Q: The target is a putative HhH-GPD family protein from Actinomycetes, possibly a single domain of it.

Target sequence: MPDWMPDGKLPDATTKQGAFLFLIGTILNQTISGELAWRGVARLATRLDLHPYVLQQRSVEDIEAALRRAPAIHPFAGAMARAIKAAADQVCQEYHGDARSLWRTAGSTTDLTARMTSFRQVGRHKAEVAVFLLAVVYGEWETAAPSHAEQICPALLTYLGV

Starting minibinder: GKVAEAERILRALREGLRDVQAGRLTLESKRTVPGVWPPDESDPNEFVVVTVPPEDYLDPDDLAEQLRILIRQAEEFLRRQ

Co-folded model of the target and the binder:
């Protein structure tokens, strides 16, 4: 397994590359189970080079094709490809290629949530799940009360062994 | 079997879409809508049931668009049968 995904389940968001893969997984965590979304990140990494500066040079169409290649990663491959491409662009342009800067330079949970929702296809629910995981799994954010993650958290935490 | 299950899911998807359009299913709703998604194109009789929780979406228009995608996927599965 790549060093940014040491147990094959959840990217190590404390690392530069794992942080970007964590952001991709946050984007994919829509409609399908969290387990499928996180395994989907690992599968996508076998199909594309997911370093932000490399991925930024890929077309949306190339990313969509990688998502649709059997076994398919996500039923909304077009929307996910656009969101993943936009995320690579934004990390390169605004965070110098290091997705950890998204939360390491945020001044508050409100600021971090706003930064998360500025990513294409990331709404308040996905942002709250991501902030929760950063806090309770990675220690990259201060602990906050669980919010809308309760519906997802028990199954996700079971999957992760936490 | 699988055809009958996909037909029931397609009906639920169409009802869900109508409910979103009428405001009966919103992002605050706890009700989920099932969908059909074939994870392996080499087996025309295989599919995975996915679940559409409304809170995952940006707004009602986003939810409606994604339900339309799942409707198309269920219709395509049934057409191949």
């Amino acid at each position: 397994m790549p060093d940014w995904m040491p147990d094959g389940k959840l990217p190590d968001a404390t690392t530069k590359q794992g942080a970007f893969l964590f952001l991709i997984g946050t984007i994919l965590n829509q409609t399908i189970s969290g387990e499928l979304a996180w395994r989907g990140v690992a599968r996508l990494a076998t199909r594309l080079d997911l370093h932000p500066y490399v991925l930024q040079q890929r077309s949306v169409e190339d990313i969509e094709a990688a998502l649709r290649r059997a076994p398919a990663i996500h039923p909304f491959a077009g929307a996910m490809a656009r969101a993943i491409k936009a995320a690579a662009d934004q990390v390169c342009q605004e965070y110098h290629g290091d997705a950890r800067s998204l939360w390491r330079t945020a001044g508050s949970t409100t600021d971090l949530t706003a930064r998360m929702t500025s990513f294409r296809q990331v709404g308040r629910h996905k942002a709250e799940v991501a902030v929760f995981l950063l806090a309770v799994v990675y220690g990259e954010w201060e602990t906050a009360a669980p919010s809308h993650a309760e519906q997802i958290c028990p199954a996700l935490l079971t999957y992760l062994g936490v | 079997g699988k055809v009958a299950e996909a037909e029931r899911i397609l009906r639920a998807l169409r009802e869900g879409l109508r409910d979103v359009q009428a405001g009966r299913l919103t992002l605050e709703s706890k009700r989920t809508v099932p969908g059909v998604w074939p994870p392996d194109e080499s087996d025309p009789n295989e599919f995975v049931v996915v679940t559409v929780p409304p809170e995952d979406y940006l707004d009602p228009d986003d939810l409606a668009e994604q339900l339309r995608i799942l409707i198309r996927q269920a219709e395509e599965f049934l057409r191949r049968q």

Where do they meet?

A: Mostly on the target's loops, around Gln30 to Ile32, Ala72 to Phe76, and Gln121. The binder approaches with two strands, a loop and its second helix. All structures and changes in binding here are predictions, not laboratory measurements. Each mutant is built on and compared with the template, the best design so far.

Q: What happens with Gln66 to Arg and Leu70 to Ala, in the binder's second helix?

A: Computed binding goes down. Both original residues lie against target Phe76, and the mutant has no reliable placement. Alanine offers that ring less cover and arginine adds charge, so either could be responsible.

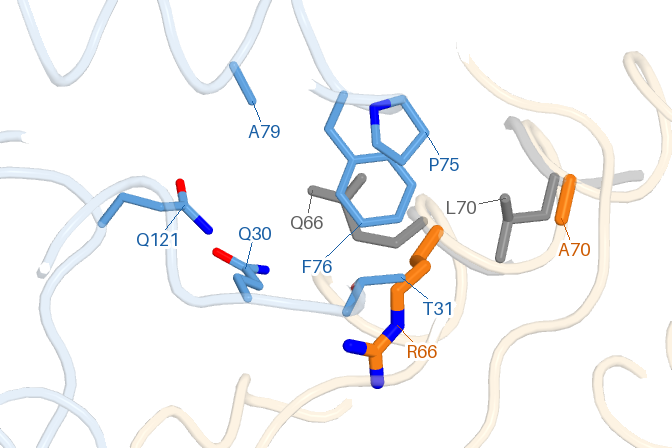
Gln66 to Arg and Leu70 to Ala on the template's pose near target Phe76, with old side chains gray, new ones orange and target residues blue. Only one of the repeated predictions is pictured each time, with dashes for its possible hydrogen bonds; the text goes by what most predictions agree on, which may be fewer bonds.

Q: And Trp37 to Glu with Asp62 to Asn?

A: Again computed binding drops, and the pose is uncertain. In the template, Trp37 on the first strand rests against target Ile32 and Ala72 to Pro75, while Asp62 hydrogen-bonds to target Gln121. A carboxylate probably suits the tryptophan's largely nonpolar patch poorly.

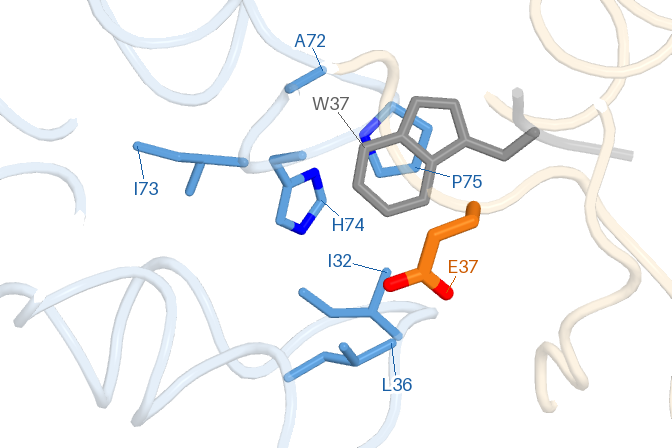
Trp37 to Glu on the template's pose, beside target Ile32 and Ala72 to Pro75.

Q: What about Trp37 to His, Asp62 to Glu and Ile69 to Phe?

A: Computed binding falls, with no dependable pose. Besides the previous two positions, this alters Ile69, which meets target Phe76, and the effects cannot be separated.

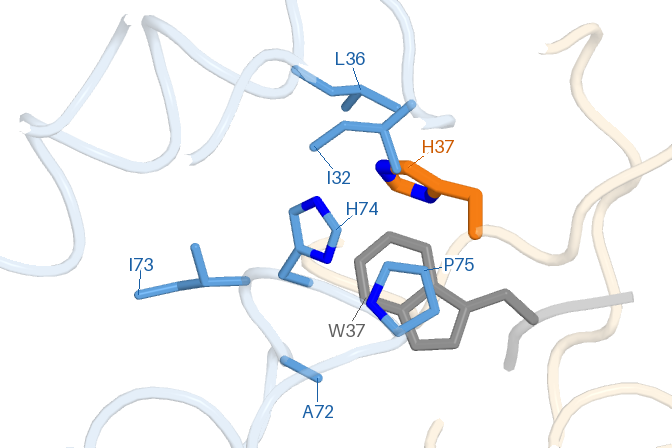
Trp37 to His on the template's pose, near target Ile32, His74 and Pro75.

Q: And Trp37 to His alone?

A: That is enough to send computed binding down and leave the placement unclear. The smaller, more polar ring presumably cannot cover the patch around target Ile32 and Pro75 as tryptophan does.

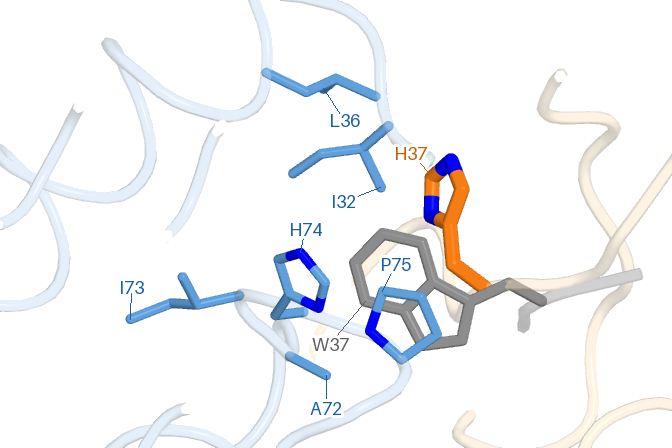
Trp37 to His on the template's pose, with target Ile32, Leu36 and Ala72 to Pro75.

Q: What do Tyr57 to Phe and Leu58 to Glu do in the binder's loop?

A: Computed binding goes up, and this becomes the template. Phe57 keeps tyrosine's contacts with target Gln30 and Phe76 but gives up its hydrogen bond to target Thr31. Glu58 still lies against target Gln121, adding a hydrogen bond to its backbone and a salt bridge to target Arg120. Binder Asp56 and Gln66 also gain hydrogen bonds, to target Lys126 and Gln30 respectively. Neither replacement can be credited alone.

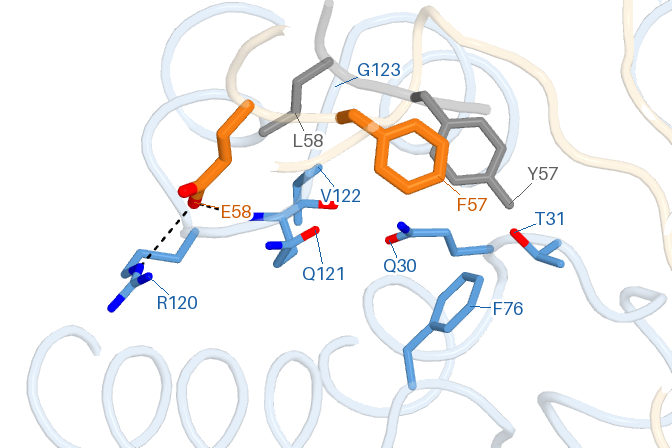
Tyr57 to Phe and Leu58 to Glu, with target Gln30, Phe76, Arg120 and Gln121.

Q: How about Trp37 to Phe, Val52 to Ile and Glu55 to Asp?

A: Computed binding declines. Phe37 reaches the same residues as tryptophan, and Ile52, like valine, only grazes target Thr31. The shorter Asp55 loses a salt bridge to target Arg124, and the binder's contacts with target Gln30 and Gln121 thin out. Those losses may matter, as may the smaller ring.

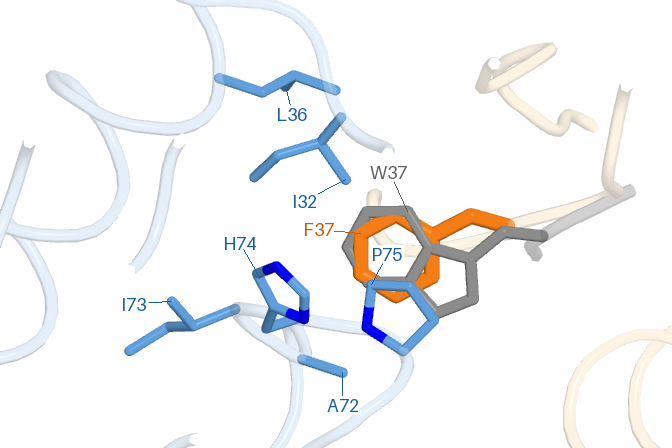
Trp37 to Phe beside target Ile32 and Ala72 to Pro75.

Q: And Phe57 to Leu with Gln66 to Val?

A: Computed binding goes down sharply, and no trustworthy pose emerges. Both original residues touch target Gln30 and Phe76. Leucine may be a poor substitute for a ring there, though valine's part is unresolved.

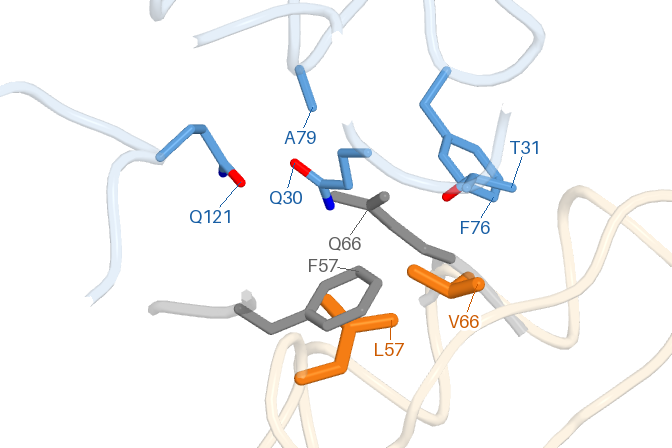
Phe57 to Leu and Gln66 to Val near target Gln30 and Phe76.

Q: What does Asp62 to Gln do?

A: It raises computed binding and is carried forward. The hydrogen bond to target Gln121 remains, now from a longer, neutral side chain. Binder Asp56 gains a backbone hydrogen bond to that same residue while losing bonds to target His125 and Lys126. The amide may let the loop settle better around target Gln121.

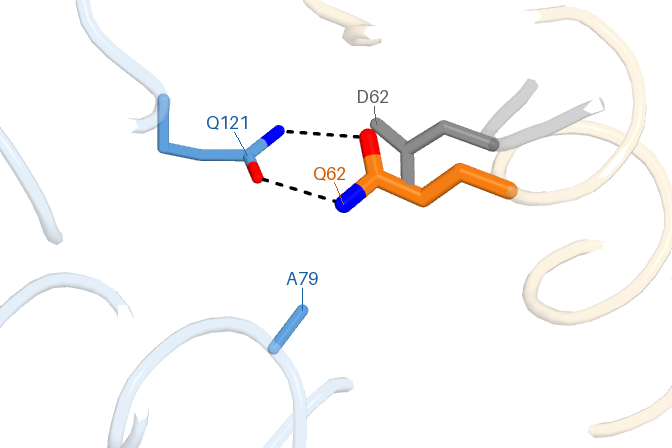
Asp62 to Gln with target Ala79 and Gln121.

Q: And Pro53 to Lys, in the binder's loop?

A: Computed binding goes up by a large margin, giving a new template. Proline skims target Thr31, lysine only brushes target His125, and binder Ile69 loses its contact with target Phe76. These contacts do not explain the gain, though removing proline might free the loop's backbone.

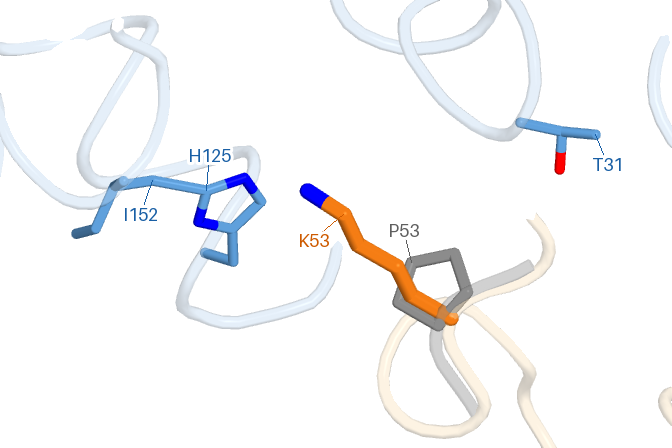
Pro53 to Lys with target Thr31, His125 and Ile152.

Q: What if Lys53 goes to Arg?

A: Computed binding is essentially unchanged, so lysine stays. Arginine lies more fully against target His125, apparently to no benefit.

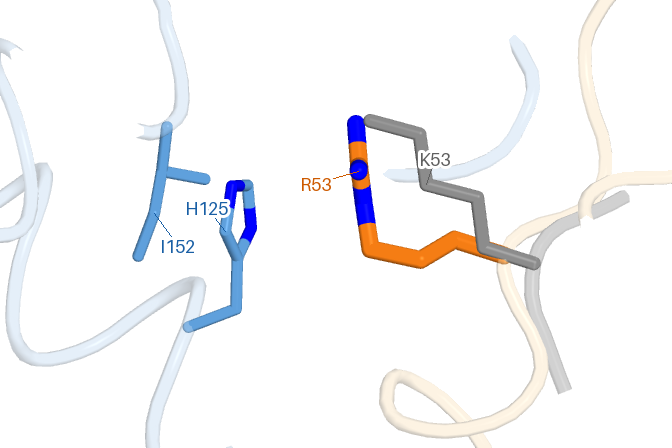
Lys53 to Arg near target His125 and Ile152.

Q: And Thr51 to Ile, on the second strand?

A: Computed binding holds steady, and threonine is kept. Either residue forms a backbone-to-backbone hydrogen bond with target Thr31, which probably explains why the side chain matters little.

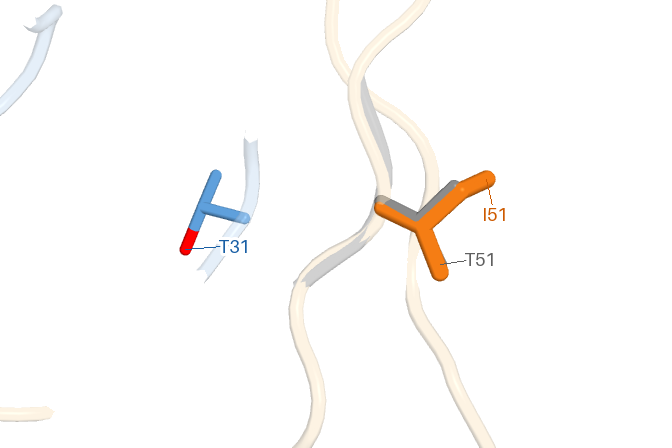
Thr51 to Ile beside target Thr31.

Q: What comes of Trp37 to Leu, Lys53 to Asn and Ile69 to Tyr?

A: Computed binding falls steeply. Leu37 retains only a glancing contact with target Ile32, while Asn53 and Tyr69 press closer to target His125 and Pro75 respectively. The binder shifts, and despite new bonds from its Asp56, it loses the backbone bond to target Thr31 and the contact between its Leu70 and target Phe76. Losing the broad tryptophan ring is a plausible cause, but it is not isolated.

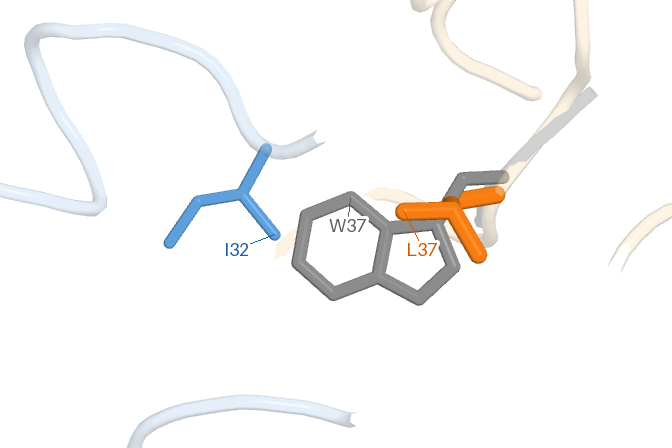
Trp37 to Leu near target Ile32, with the old binder laid onto the new pose.

Q: And Val50 to Glu, Val52 to Arg and Phe57 to Leu?

A: Computed binding goes far down, leaving no credible pose. Val50 sits against target Thr31 and Ile32, Val52 lies at the edge of target Thr31 and Phe76, and Phe57 meets target Phe76. Putting charges into this nonpolar cluster while removing its ring probably disrupts the packing.

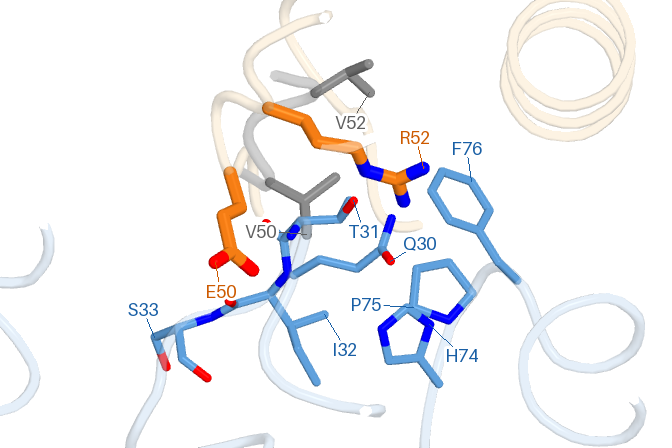
Val50 to Glu and Val52 to Arg on the template's pose, near target Thr31, Ile32 and Phe76.

Q: How do Asp56 to Ala and Gln66 to Asn fare?

A: Computed binding goes down. Ala56 hardly reaches target Gln30 and lacks aspartate's backbone bond to target Gln121, and binder Glu58 loses its salt bridge. Asn66 still meets target Phe76, and the helix gains contacts nearby, so a loosened loop seems the likelier cause.

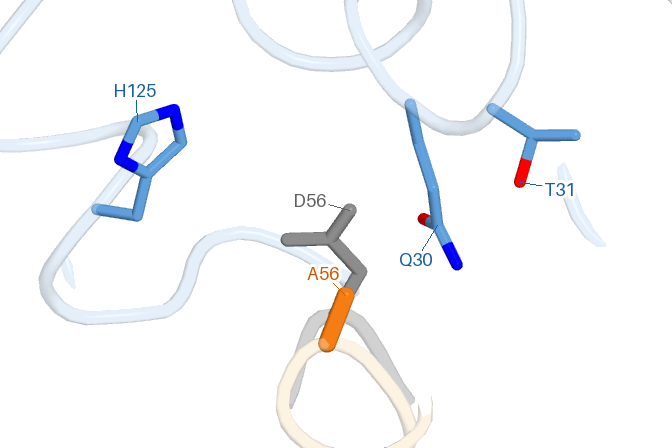
Asp56 to Ala with target Gln30, Thr31 and His125.

Q: What about Glu65 to Asn, Ile69 to Val and Leu70 to Lys, in the second helix?

A: There is a large drop in computed binding, and the placement is unreliable. Glu65 and Ile69 only skim target Arg82 and Pro75 respectively, whereas Leu70 rests on target Phe76. Swapping that nonpolar contact for a charge is the main suspect, though unproven.

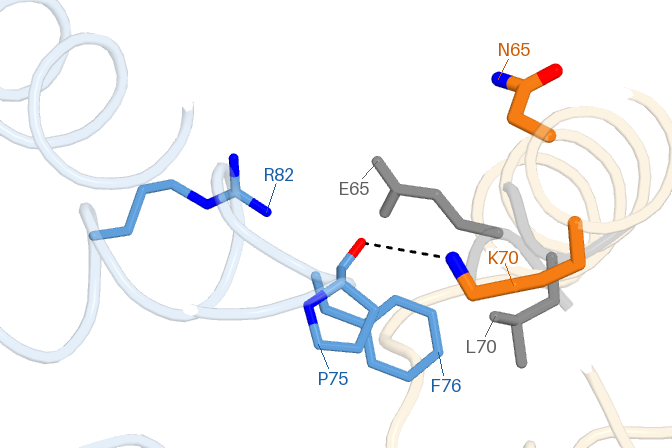
Leu70 to Lys and Glu65 to Asn on the template's pose, near target Pro75, Phe76 and Arg82.

Q: And Val50 to Met?

A: Computed binding stays about level, and valine remains. Methionine keeps the contacts with target Thr31 and Ile32 and extends to Pro75, while binder Val48 meets target Leu36. There seems to be room for a longer nonpolar side chain, but no reward.

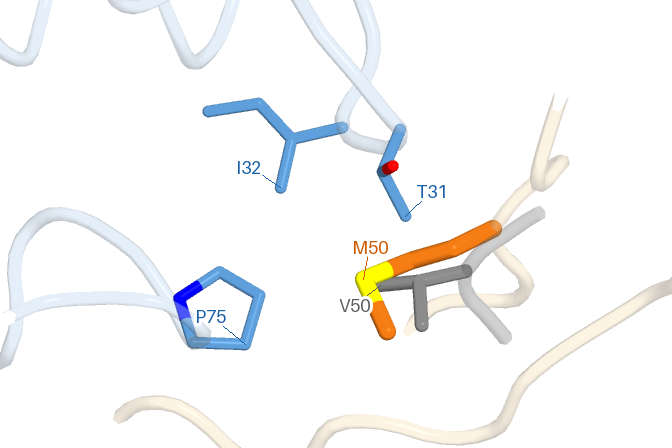
Val50 to Met with target Thr31, Ile32 and Pro75.

Q: What happens with Asp56 to Asn, Glu58 to Leu and Gln66 to Gly?

A: Computed binding rises, and all three are kept. Asn56 preserves the contact with target Gln30 and the backbone bond to target Gln121. Leu58 lies against target Gln121 without glutamate's salt bridge or hydrogen bond, so those appear dispensable here. Gly66 hardly reaches target Phe76, but binder Ile69 regains it. Less negative charge or a closer helix might help, though the contacts do not settle which.

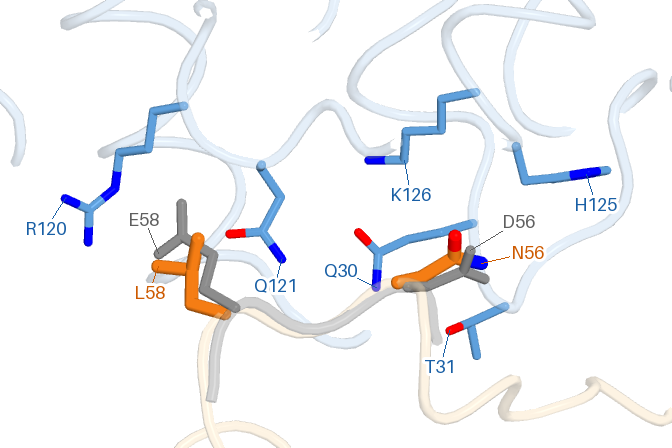
Asp56 to Asn and Glu58 to Leu with target Gln30, Arg120 and Gln121.

Q: Which design is best overall?

A: That last mutant, with a confidently modelled interface and predicted binding far above the start. It carries Lys53, Asn56, Phe57, Gln62 and Gly66, with Leu58 restored.

Final sequence: GKVAEAERILRALREGLRDVQAGRLTLESKRTVPGVWPPDESDPNEFVVVTVKPENFLDPDQLAEGLRILIRQAEEFLRRQ

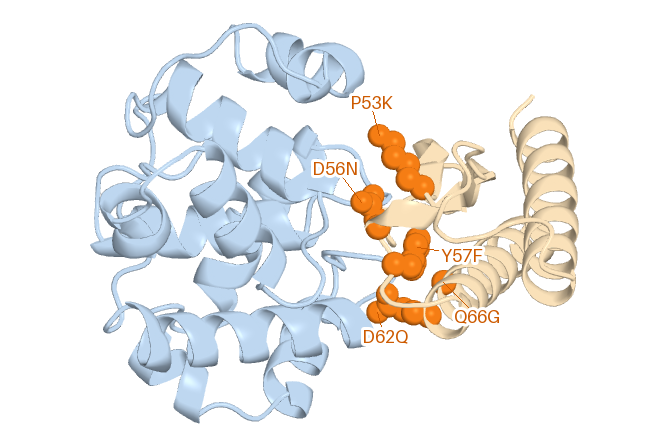
The final complex, with the target pale blue, the binder pale orange and side chains that differ from the start as orange spheres.

Q: So what does this target want from a binder?

A: The predictions favor tryptophan at binder position 37, covering target Ile32 and Ala72 to Pro75, and Phe57, Ile69 and Leu70 around target Phe76. Along target Thr31, they favor a nonpolar side chain at binder position 50 and a backbone hydrogen bond from 51. Target Gln121 is best served by binder Asn56, Leu58 and Gln62, all neutral. At binder position 53, lysine or arginine is preferred to proline, and 66 can do without a side chain.

The predictions discourage shrinking Trp37. On the evidence of combined replacements only, they also discourage leucine at binder position 57, alanine at 56 or 70, and charges at 50, 52 or 70. Extra contacts alone do not reliably raise computed binding.